A minibinder against the type 1 pili tip component

Target, the type 1 pili tip component: MDTFKHMLSNWESKARESGERVEYTLTLDKHDLVKIKALAQAYGLDEATITEGLIHSAVKEAEKSMPYVQGTEVIRVEDGEEVYADAGKTPAFVAAEQTLSKSLGVS

Starting binder: SERERILRALEREAERLAREANLEKDPNELFRKAWDRLERLARELGVTSEVEARQYPAQLRPRFHFLIKRLRRRAAAARQ

Folding the sequences together gives this model.
């Protein structure tokens, strides 16, 4: 009986995790789809698992890889030397992520 | 404040990472690697929001590039 209760608790926890995932439909390059299917077959995983992992990783890499572009606004002076704001895409991405997170209820 | 405490700790770690960096590499590549460590440190310091933990490194990007540029200048001067 305790084992069965534990199993039910685990299922409820997994259901809550699923509730934070959403459907999003994409049209893909067919050569990319072939590679996704090949990865799924090679690793013995379903295509959805492969695709979700690839997207998650690619989004993280995009965030980290945005170049710093030295702007004209001084945001700090350190030892008589100016530190300039980023004129690249990072500030716009950060602002958009904050707004979208609020409107979509993601923390 | 808690945010100021976290930011100061992350600034110190960014300085350490910059000092240990291979200065021959692209500063953007160096910061991409530093990002993972800074995000982890924010979580170790109690940041639970995934969005917030990722935005701390973004805030530090300008200063990290400044530090790399300064270290490169100082290394060049020391060879003369």
């Amino acid at each position: 009986m305790d084992t069965f209760k534990h199993m039910l608790s685990n299922w409820e926890s997994k259901a809550r995790e699923s509730g934070e995932r959403v459907e999003y439909t994409l049209t893909l390059d067919k050569h990319d789809l072939v590679k996704i299917k090949a990865l799924a077959q090679a690793y013995g995983l379903d295509e959805a698992t492969i695709t979700e992992g690839l997207i998650h990783s690619a989004v993280k890499e995009a965030e980290k890889s945005m170049p710093y572009v030295q702007g004209t606004e001084v945001i700090r002076v350190e030892d008589g030397e100016e530190v300039y704001a980023d004129a690249g895409k990072t500030p716009a991405f950060v602002a958009a992520e904050q707004t979208l997170s609020k409107s979509l209820g993601v923390s | 404040s808690e945010r100021e405490r976290i930011l100061r700790a992350l600034e110190r770690e960014a300085e350490r990472l910059a000092r240990e960096a291979n200065l021959e590499k692209d500063p953007n590549e160096l910061f991409r690697k530093a990002w993972d460590r800074l995000e982890r440190l924010a979580r170790e310091l109690g940041v639970t929001s995934e969005v917030e933990a990722r935005q701390y490194p973004a805030q530090l990007r300008p200063r990290f590039h400044f530090l790399i540029k300064r270290l490169r200048r100082r290394a060049a001067a020391a060879r003369q």

All structures and outcomes described here were computed, and none was measured in an experiment.

The first variant had glutamine in place of Arg32, a residue on the binder's second helix that formed a salt bridge with the target's Glu61 and lay against its Lys64 and Ser65. Under this replacement, predicted affinity held steady, and the starting design was kept. Glutamine gave up the salt bridge but still rested on Lys64 and Ser65, which suggests that the charge pair contributed little.

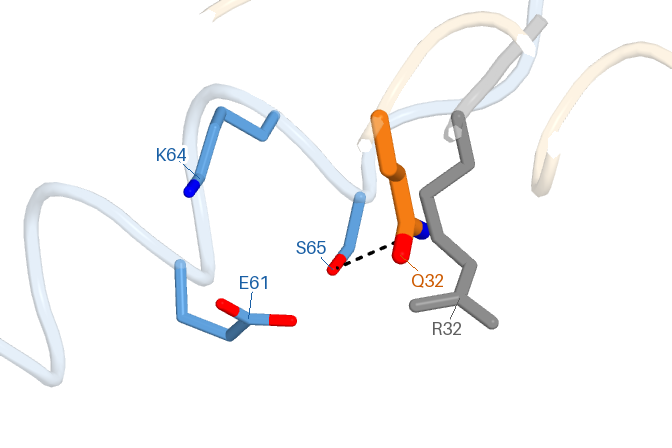
Glutamine in place of the binder's Arg32 near the target's Glu61, Lys64 and Ser65, with the old side chain gray, the new one orange and target residues blue. Here and below, any dashes link polar atoms that lie close in one sampled model; only those that persist from model to model count as bonds in the text.

Serine was then tried in place of Arg54, on the binder's third helix, where the arginine leaned on the target's Glu63 and formed a salt bridge with it. Modelled binding was better than that of the starting design, and this became the best design so far. Serine hydrogen-bonded to Glu63, while the binder's Glu39 gained a salt bridge to the target's Lys60 and the binder's Arg61 gained a hydrogen bond to the backbone of the target's Lys64. The smaller side chain probably let the helices settle more snugly while still giving Glu63 a polar partner.

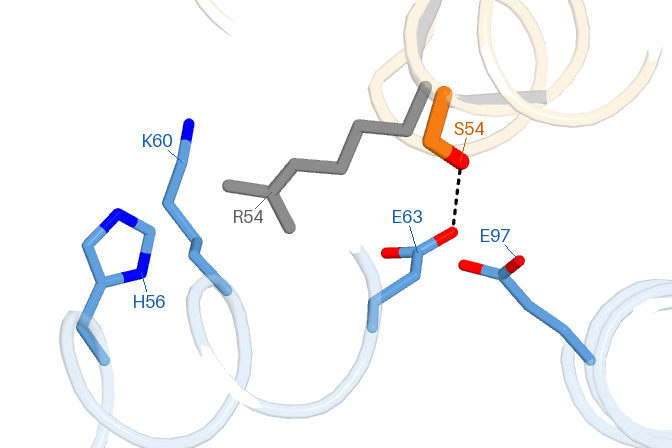
Serine in place of the binder's Arg54, with the target's His56, Lys60, Glu63 and Glu97.

The next variant added leucine in place of Ala53 and methionine in place of Pro57, two third-helix positions with no lasting target contact. When the pair went into the binder, predicted affinity rose, and both were carried forward with Ser54. Neither new side chain made a lasting contact either. However, the binder's Val51 now reached the target's Gln98 and Ser54 hydrogen-bonded to the target's Glu97, while Arg61 lost a hydrogen bond to the target's Thr90. The gain was presumably indirect, perhaps from removing a proline within a helix or from better packing inside the binder, and it cannot be assigned to either replacement alone.

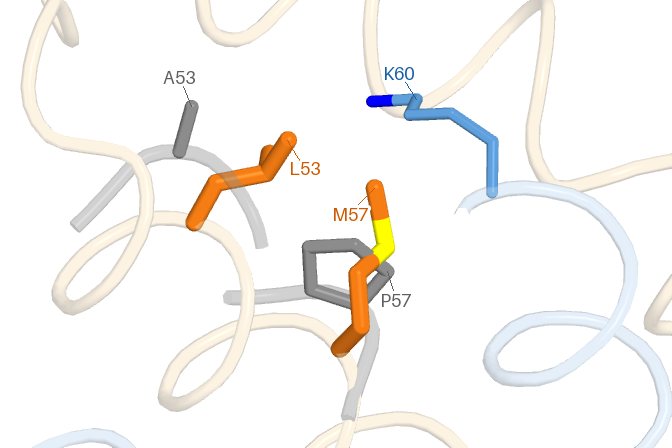
Leucine and methionine in place of the binder's Ala53 and Pro57, with the target's Lys60.

Further along the third helix, phenylalanine went in place of Arg63 and serine in place of Lys69. The arginine had paired with the target's Glu78 but sat close to the like-charged Arg76, and the lysine had just grazed the target's Gln70. The change seemed to do nothing for predicted binding and was not kept. Phenylalanine lay against Arg76 and Glu78, serine made no lasting contact, and the binder's Arg70 also lost its salt bridge to Glu78. Relief of repulsion and the new packing may have offset the lost charge pairs.

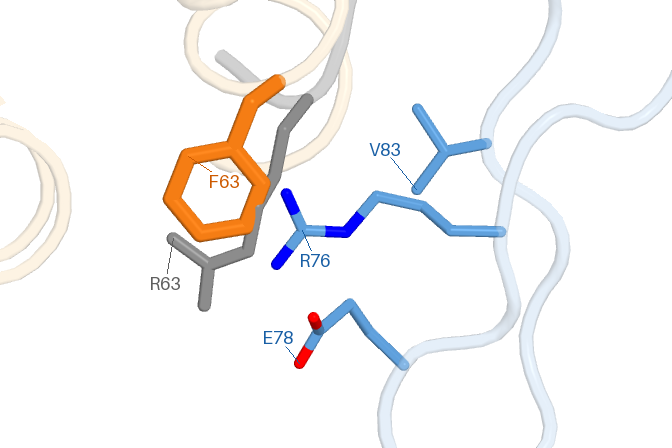
Phenylalanine in place of the binder's Arg63, with the target's Arg76, Glu78 and Val83.

Another variant combined glutamate in place of Asn28 with methionine in place of Phe66. Asn28, on the second helix, had rested on the target's Pro67 and hydrogen-bonded to the backbone of its Tyr68, while Phe66, on the third, had covered the target's Glu78, Glu81, Glu82 and Val83. The prediction put this variant level with the best design so far, which was retained. Glutamate preserved both of the asparagine's contacts, and methionine kept all of the ring's partners except Glu82. These near-equivalent contacts may explain the tie, even though the binder's Arg32 and Arg70 each lost a salt bridge.

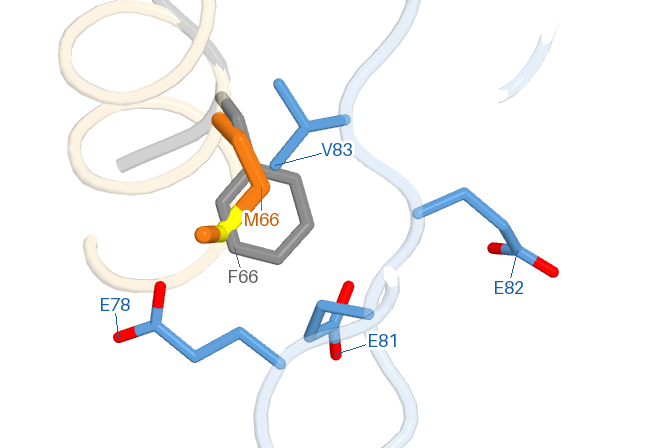
Methionine in place of the binder's Phe66, with the target's Glu78, Glu81, Glu82 and Val83.

Leucine in place of Gln55 was tested with glutamine in place of Arg73, both on the third helix. Gln55 by then only brushed the target's Val94 and Gln98, and Arg73 formed a salt bridge with the target's Glu81. In silico, affinity was on par with the best design so far, and the pair was dropped. Leucine sat more fully against Val94 and Gln98, whereas Gln73 scarcely reached Glu81. A small hydrophobic gain could have cancelled an electrostatic loss, or neither may have mattered much.

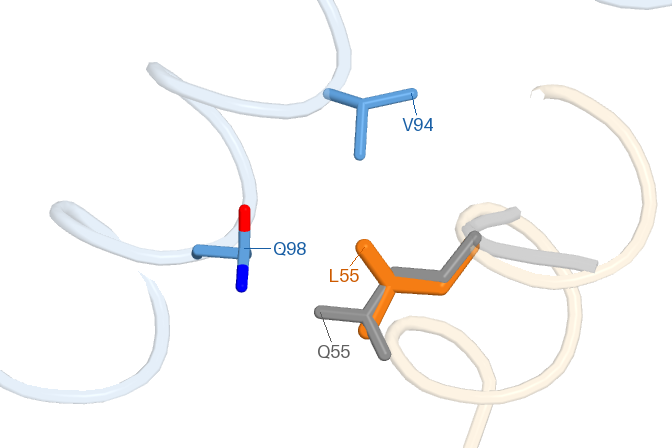
Leucine in place of the binder's Gln55, with the target's Val94 and Gln98.

Next came glutamate in place of Ser49, a binder loop residue that lightly touched the target's terminal Ser107, together with methionine in place of Arg73, the partner of the target's Glu81. Under these replacements, computed affinity stayed about the same, and neither was kept. Glutamate made fuller contact with Ser107, and methionine had no lasting target contact. Two variants had now lost the Arg73 salt bridge without evident cost, so it was probably dispensable, although each had a second replacement that could have compensated.

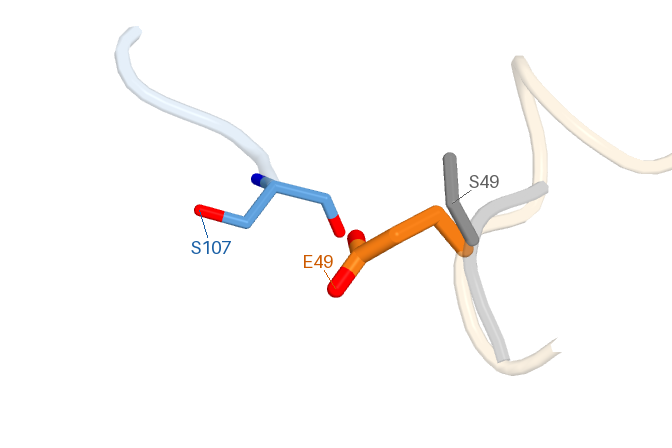
Glutamate in place of the binder's Ser49, with the target's Ser107.

Proline was then put in place of Arg61, a third-helix residue that hydrogen-bonded to the target's backbone at Glu63, Lys64 and Met66 and lay against its Tyr68. Predicted binding was far worse than that of the best design so far, and the variant was discarded. Proline made no lasting target contact and the binder shifted position, with its Phe66 losing the target's Glu82 and its Arg70 losing the salt bridge to the target's Glu78. The arginine had likely anchored the complex by donating hydrogen bonds to carbonyl oxygens at the end of a target helix. Proline cannot do that, and it may also have distorted the binder's own helix.

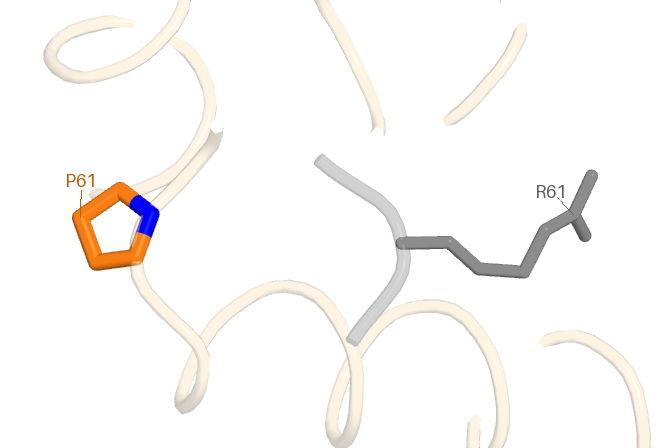
Proline in place of the binder's Arg61, with the earlier binder superimposed on the variant's model.

The following variant had aspartate in place of Gln55 and lysine in place of Ala58. On the target, Gln55 had brushed Val94 and Gln98, and Ala58, a turn further along the third helix, had brushed Thr90 and Val94. With the two in the binder, predicted affinity held, and they were not adopted. Aspartate remained marginal, while lysine lay across the target's Thr90, Pro91 and Val94. The binder's Arg61 lost its hydrogen bond to the target's Lys64 backbone, which may have offset the extra packing.

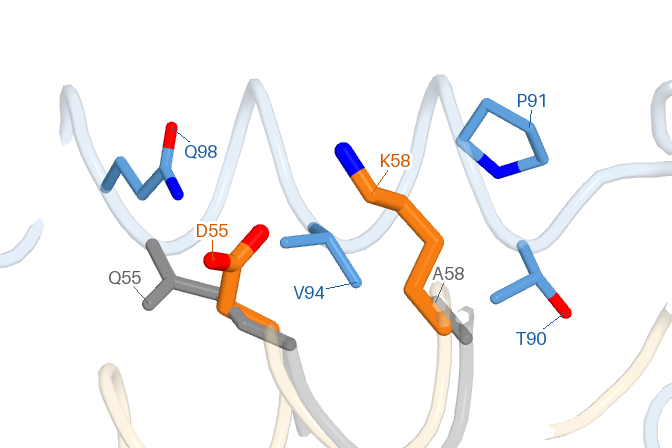
Aspartate and lysine in place of the binder's Gln55 and Ala58, with the target's Thr90, Pro91, Val94 and Gln98.

Methionine in place of Phe66 was also tested alone, removing the ring that covered the target's Glu78, Glu81, Glu82 and Val83. In the model this seemed to make no difference to binding, and phenylalanine stayed. Methionine again reached all but Glu82, while the binder's Pro62 lost touch with the target's Ile75 and Arg70 lost its salt bridge to Glu78. This patch of target strands apparently accepted a flexible hydrophobic side chain about as well as an aromatic one.

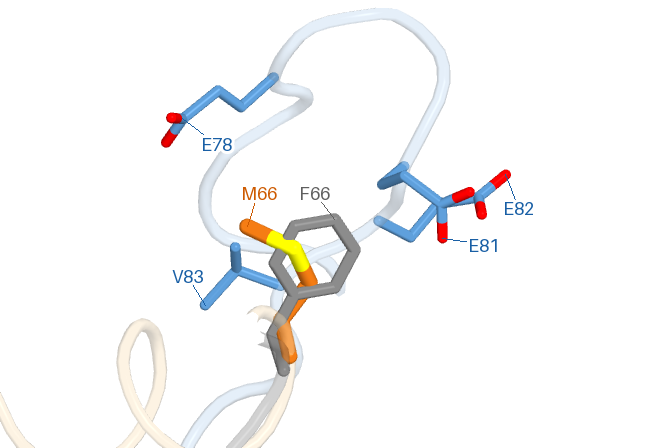
Methionine as the only replacement, in place of the binder's Phe66, with the target's Glu78, Glu81, Glu82 and Val83.

Glutamine was tried in place of the binder's Lys69, which only grazed the target's Gln70. The variant was expected to come out level with the best design so far and was set aside. Glutamine made no lasting target contact, so the lysine's charge and slight touch probably added little.

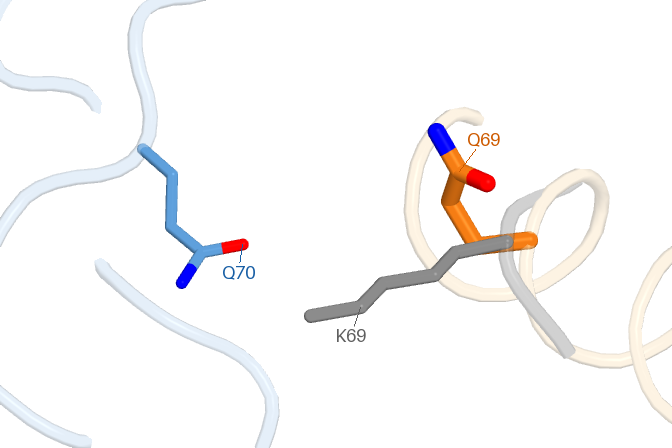
Glutamine in place of the binder's Lys69, with the target's Gln70.

Leucine in place of Lys69 brought a hydrophobic side chain to the same spot beside the target's Gln70. In silico, affinity matched that of the best design so far, and lysine was retained. Leucine found no lasting partner, although the binder's neighboring Arg70 came to rest on the target's Glu81. Position 69 seemed too peripheral for hydrophobicity to pay.

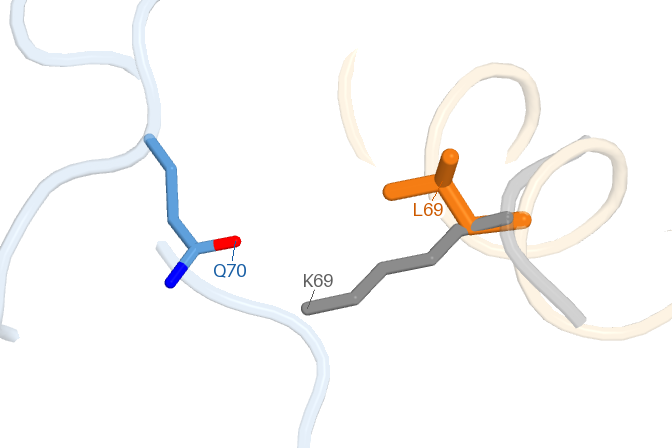
Leucine in place of the binder's Lys69, with the target's Gln70.

Methionine in place of Glu11 was combined with histidine in place of Arg63. Glu11, on the binder's first helix, had formed a salt bridge with the target's Arg76, and Arg63 had sat near that same arginine while pairing with the target's Glu78. Under this combination, predicted affinity was essentially unchanged, and it was not kept. Methionine scarcely met Arg76, histidine hydrogen-bonded to it, and the binder's Arg70 lost its bridge to Glu78. Exchanging a repulsion for a hydrogen bond may have made up for the missing salt bridges.

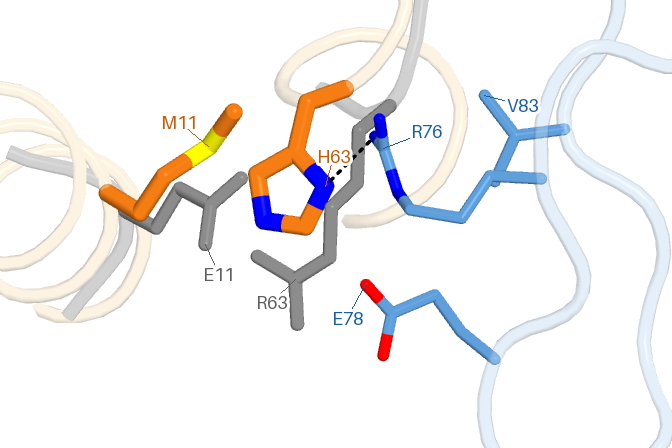
Methionine and histidine in place of the binder's Glu11 and Arg63, with the target's Arg76, Glu78 and Val83.

The same binder positions then received arginine in place of Glu11 and phenylalanine in place of Arg63, the respective salt-bridge partners of the target's Arg76 and Glu78. Computed binding was comparable to that of the best design so far, which stood. Arg11 lay against Arg76 despite their like charges, phenylalanine rested on Glu78, and the binder's Arg70 again lost its bridge. Since even a charge reversal was tolerated in this combination, the charge pairs here were probably weak, as solvent-exposed ones often are.

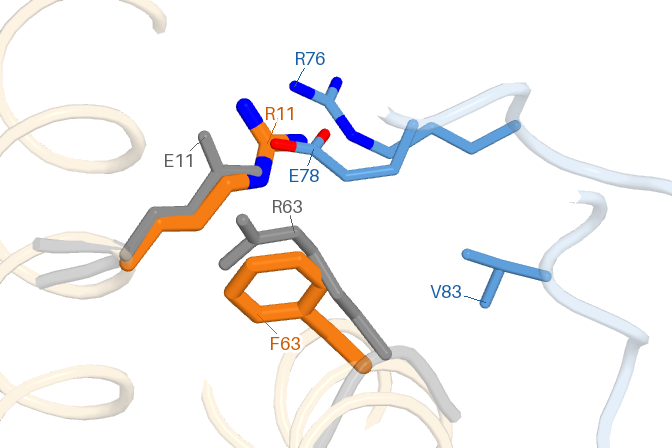
Arginine and phenylalanine in place of the binder's Glu11 and Arg63, with the target's Arg76, Glu78 and Val83.

Serine in place of Ala58 was paired with arginine in place of Lys69. The alanine had lightly touched the target's Thr90 and Val94, and the lysine the target's Gln70. When both went into the binder, modelled affinity held, and neither was carried forward. Serine skimmed the target's Thr90, Pro91 and Val94, arginine hydrogen-bonded to Gln70, and the binder's Gln55 hydrogen-bonded to the target's Gln98. Such bonds at the rim may do little more than replace bonds to water.

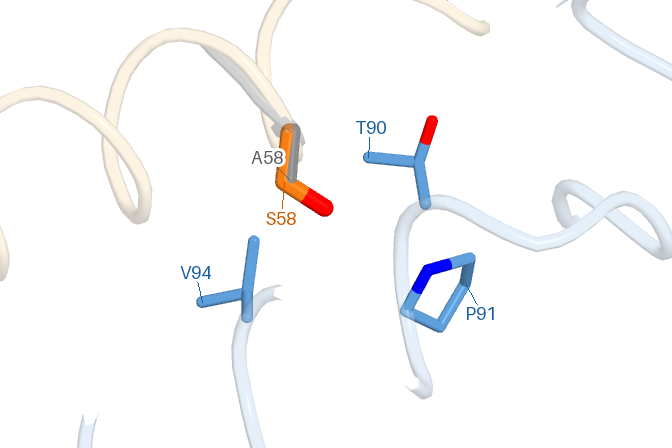
Serine in place of the binder's Ala58, with the target's Thr90, Pro91 and Val94.

Glutamine alone was tried in place of the binder's Ala58, with its slight contacts to the target's Thr90 and Val94. The replacement seemed neither to help nor to hurt predicted binding, so alanine remained. Glutamine pressed more fully on both residues, and the binder's Gln55 bonded to the target's Gln98. As in the Lys58 variant, though, Arg61 lost its hydrogen bond to the target's Lys64 backbone, so a longer side chain here may trade one contact for another.

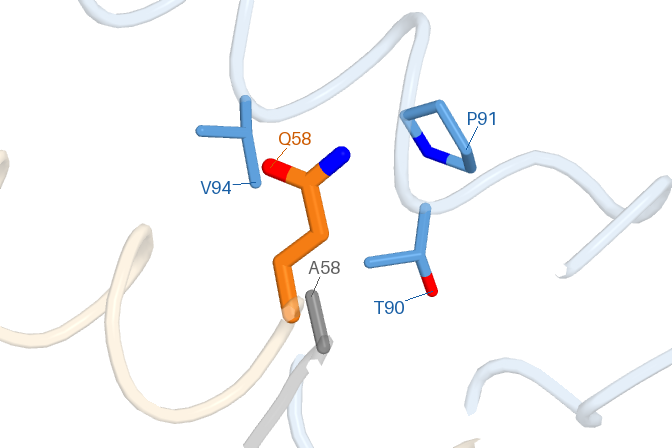
Glutamine in place of the binder's Ala58, with the target's Thr90, Pro91 and Val94.

On the second helix, lysine went in place of Arg32 and aspartate in place of Glu39. Arg32 had bridged to the target's Glu61 and lain against its Lys64 and Ser65, while Glu39 had bridged to the target's Lys60. The variant was predicted to come out even with the best design so far and was not adopted. Lysine kept the arginine's contacts and added a hydrogen bond to Ser65, whereas the shorter aspartate no longer reached Lys60. That salt bridge was therefore probably not essential.

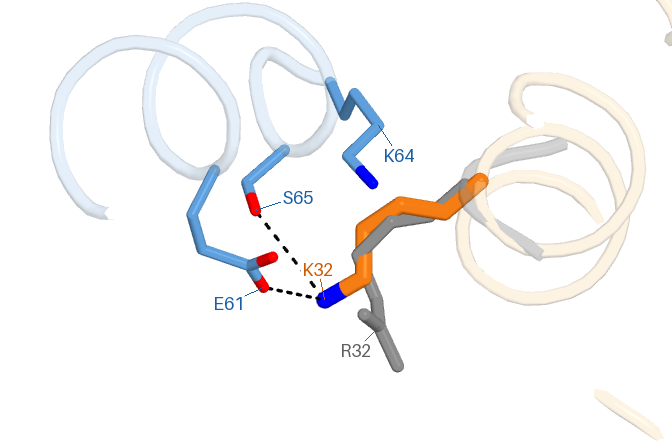
Lysine in place of the binder's Arg32, with the target's Glu61, Lys64 and Ser65.

The best design overall carried serine in place of Arg54, leucine in place of Ala53 and methionine in place of Pro57. It was predicted to bind far better than the starting design, with a confidently modelled interface.

Final binder: SERERILRALEREAERLAREANLEKDPNELFRKAWDRLERLARELGVTSEVELSQYMAQLRPRFHFLIKRLRRRAAAARQ

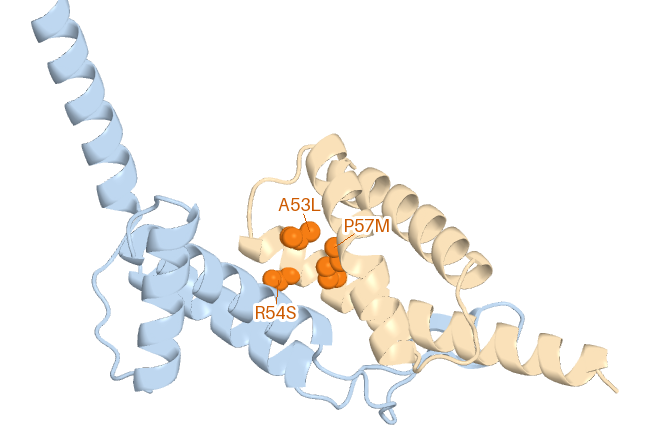
The whole final complex, with the target pale blue, the binder pale orange and the side chains that differ from the start shown as orange spheres.

For this target, the predictions favored an arginine at binder position 61, hydrogen-bonding to the target's backbone at Glu63, Lys64 and Met66 and lying against its Tyr68. Proline there was the replacement to avoid, and it was the only alternative tried. They also favored a small polar residue over arginine at position 54, between the target's Glu63 and Glu97, along with leucine and methionine together at 53 and 57. At position 66, either phenylalanine or methionine served to cover the target's strands around Val83.

The rest of the modelled interface included the binder's Trp35 against the target's Glu63 and Lys64, Asp36 paired with Lys64, Val51 against Glu97 and Gln98, and Pro62 and His65 against Tyr68. None of these binder residues was replaced, so their importance remained untested. Nor was the binder's Arg70, although its bridge to the target's Glu78 was often lost without predicted cost. The charged side chains at binder positions 11, 32, 39, 63 and 73 appeared negotiable, and extra contact at 49, 55, 58 or 69 brought no predicted gain in the variants tried. On the whole, the predictions favored preserving the backbone anchor at Arg61 and refining the helix leading into it over adding contacts around the rim.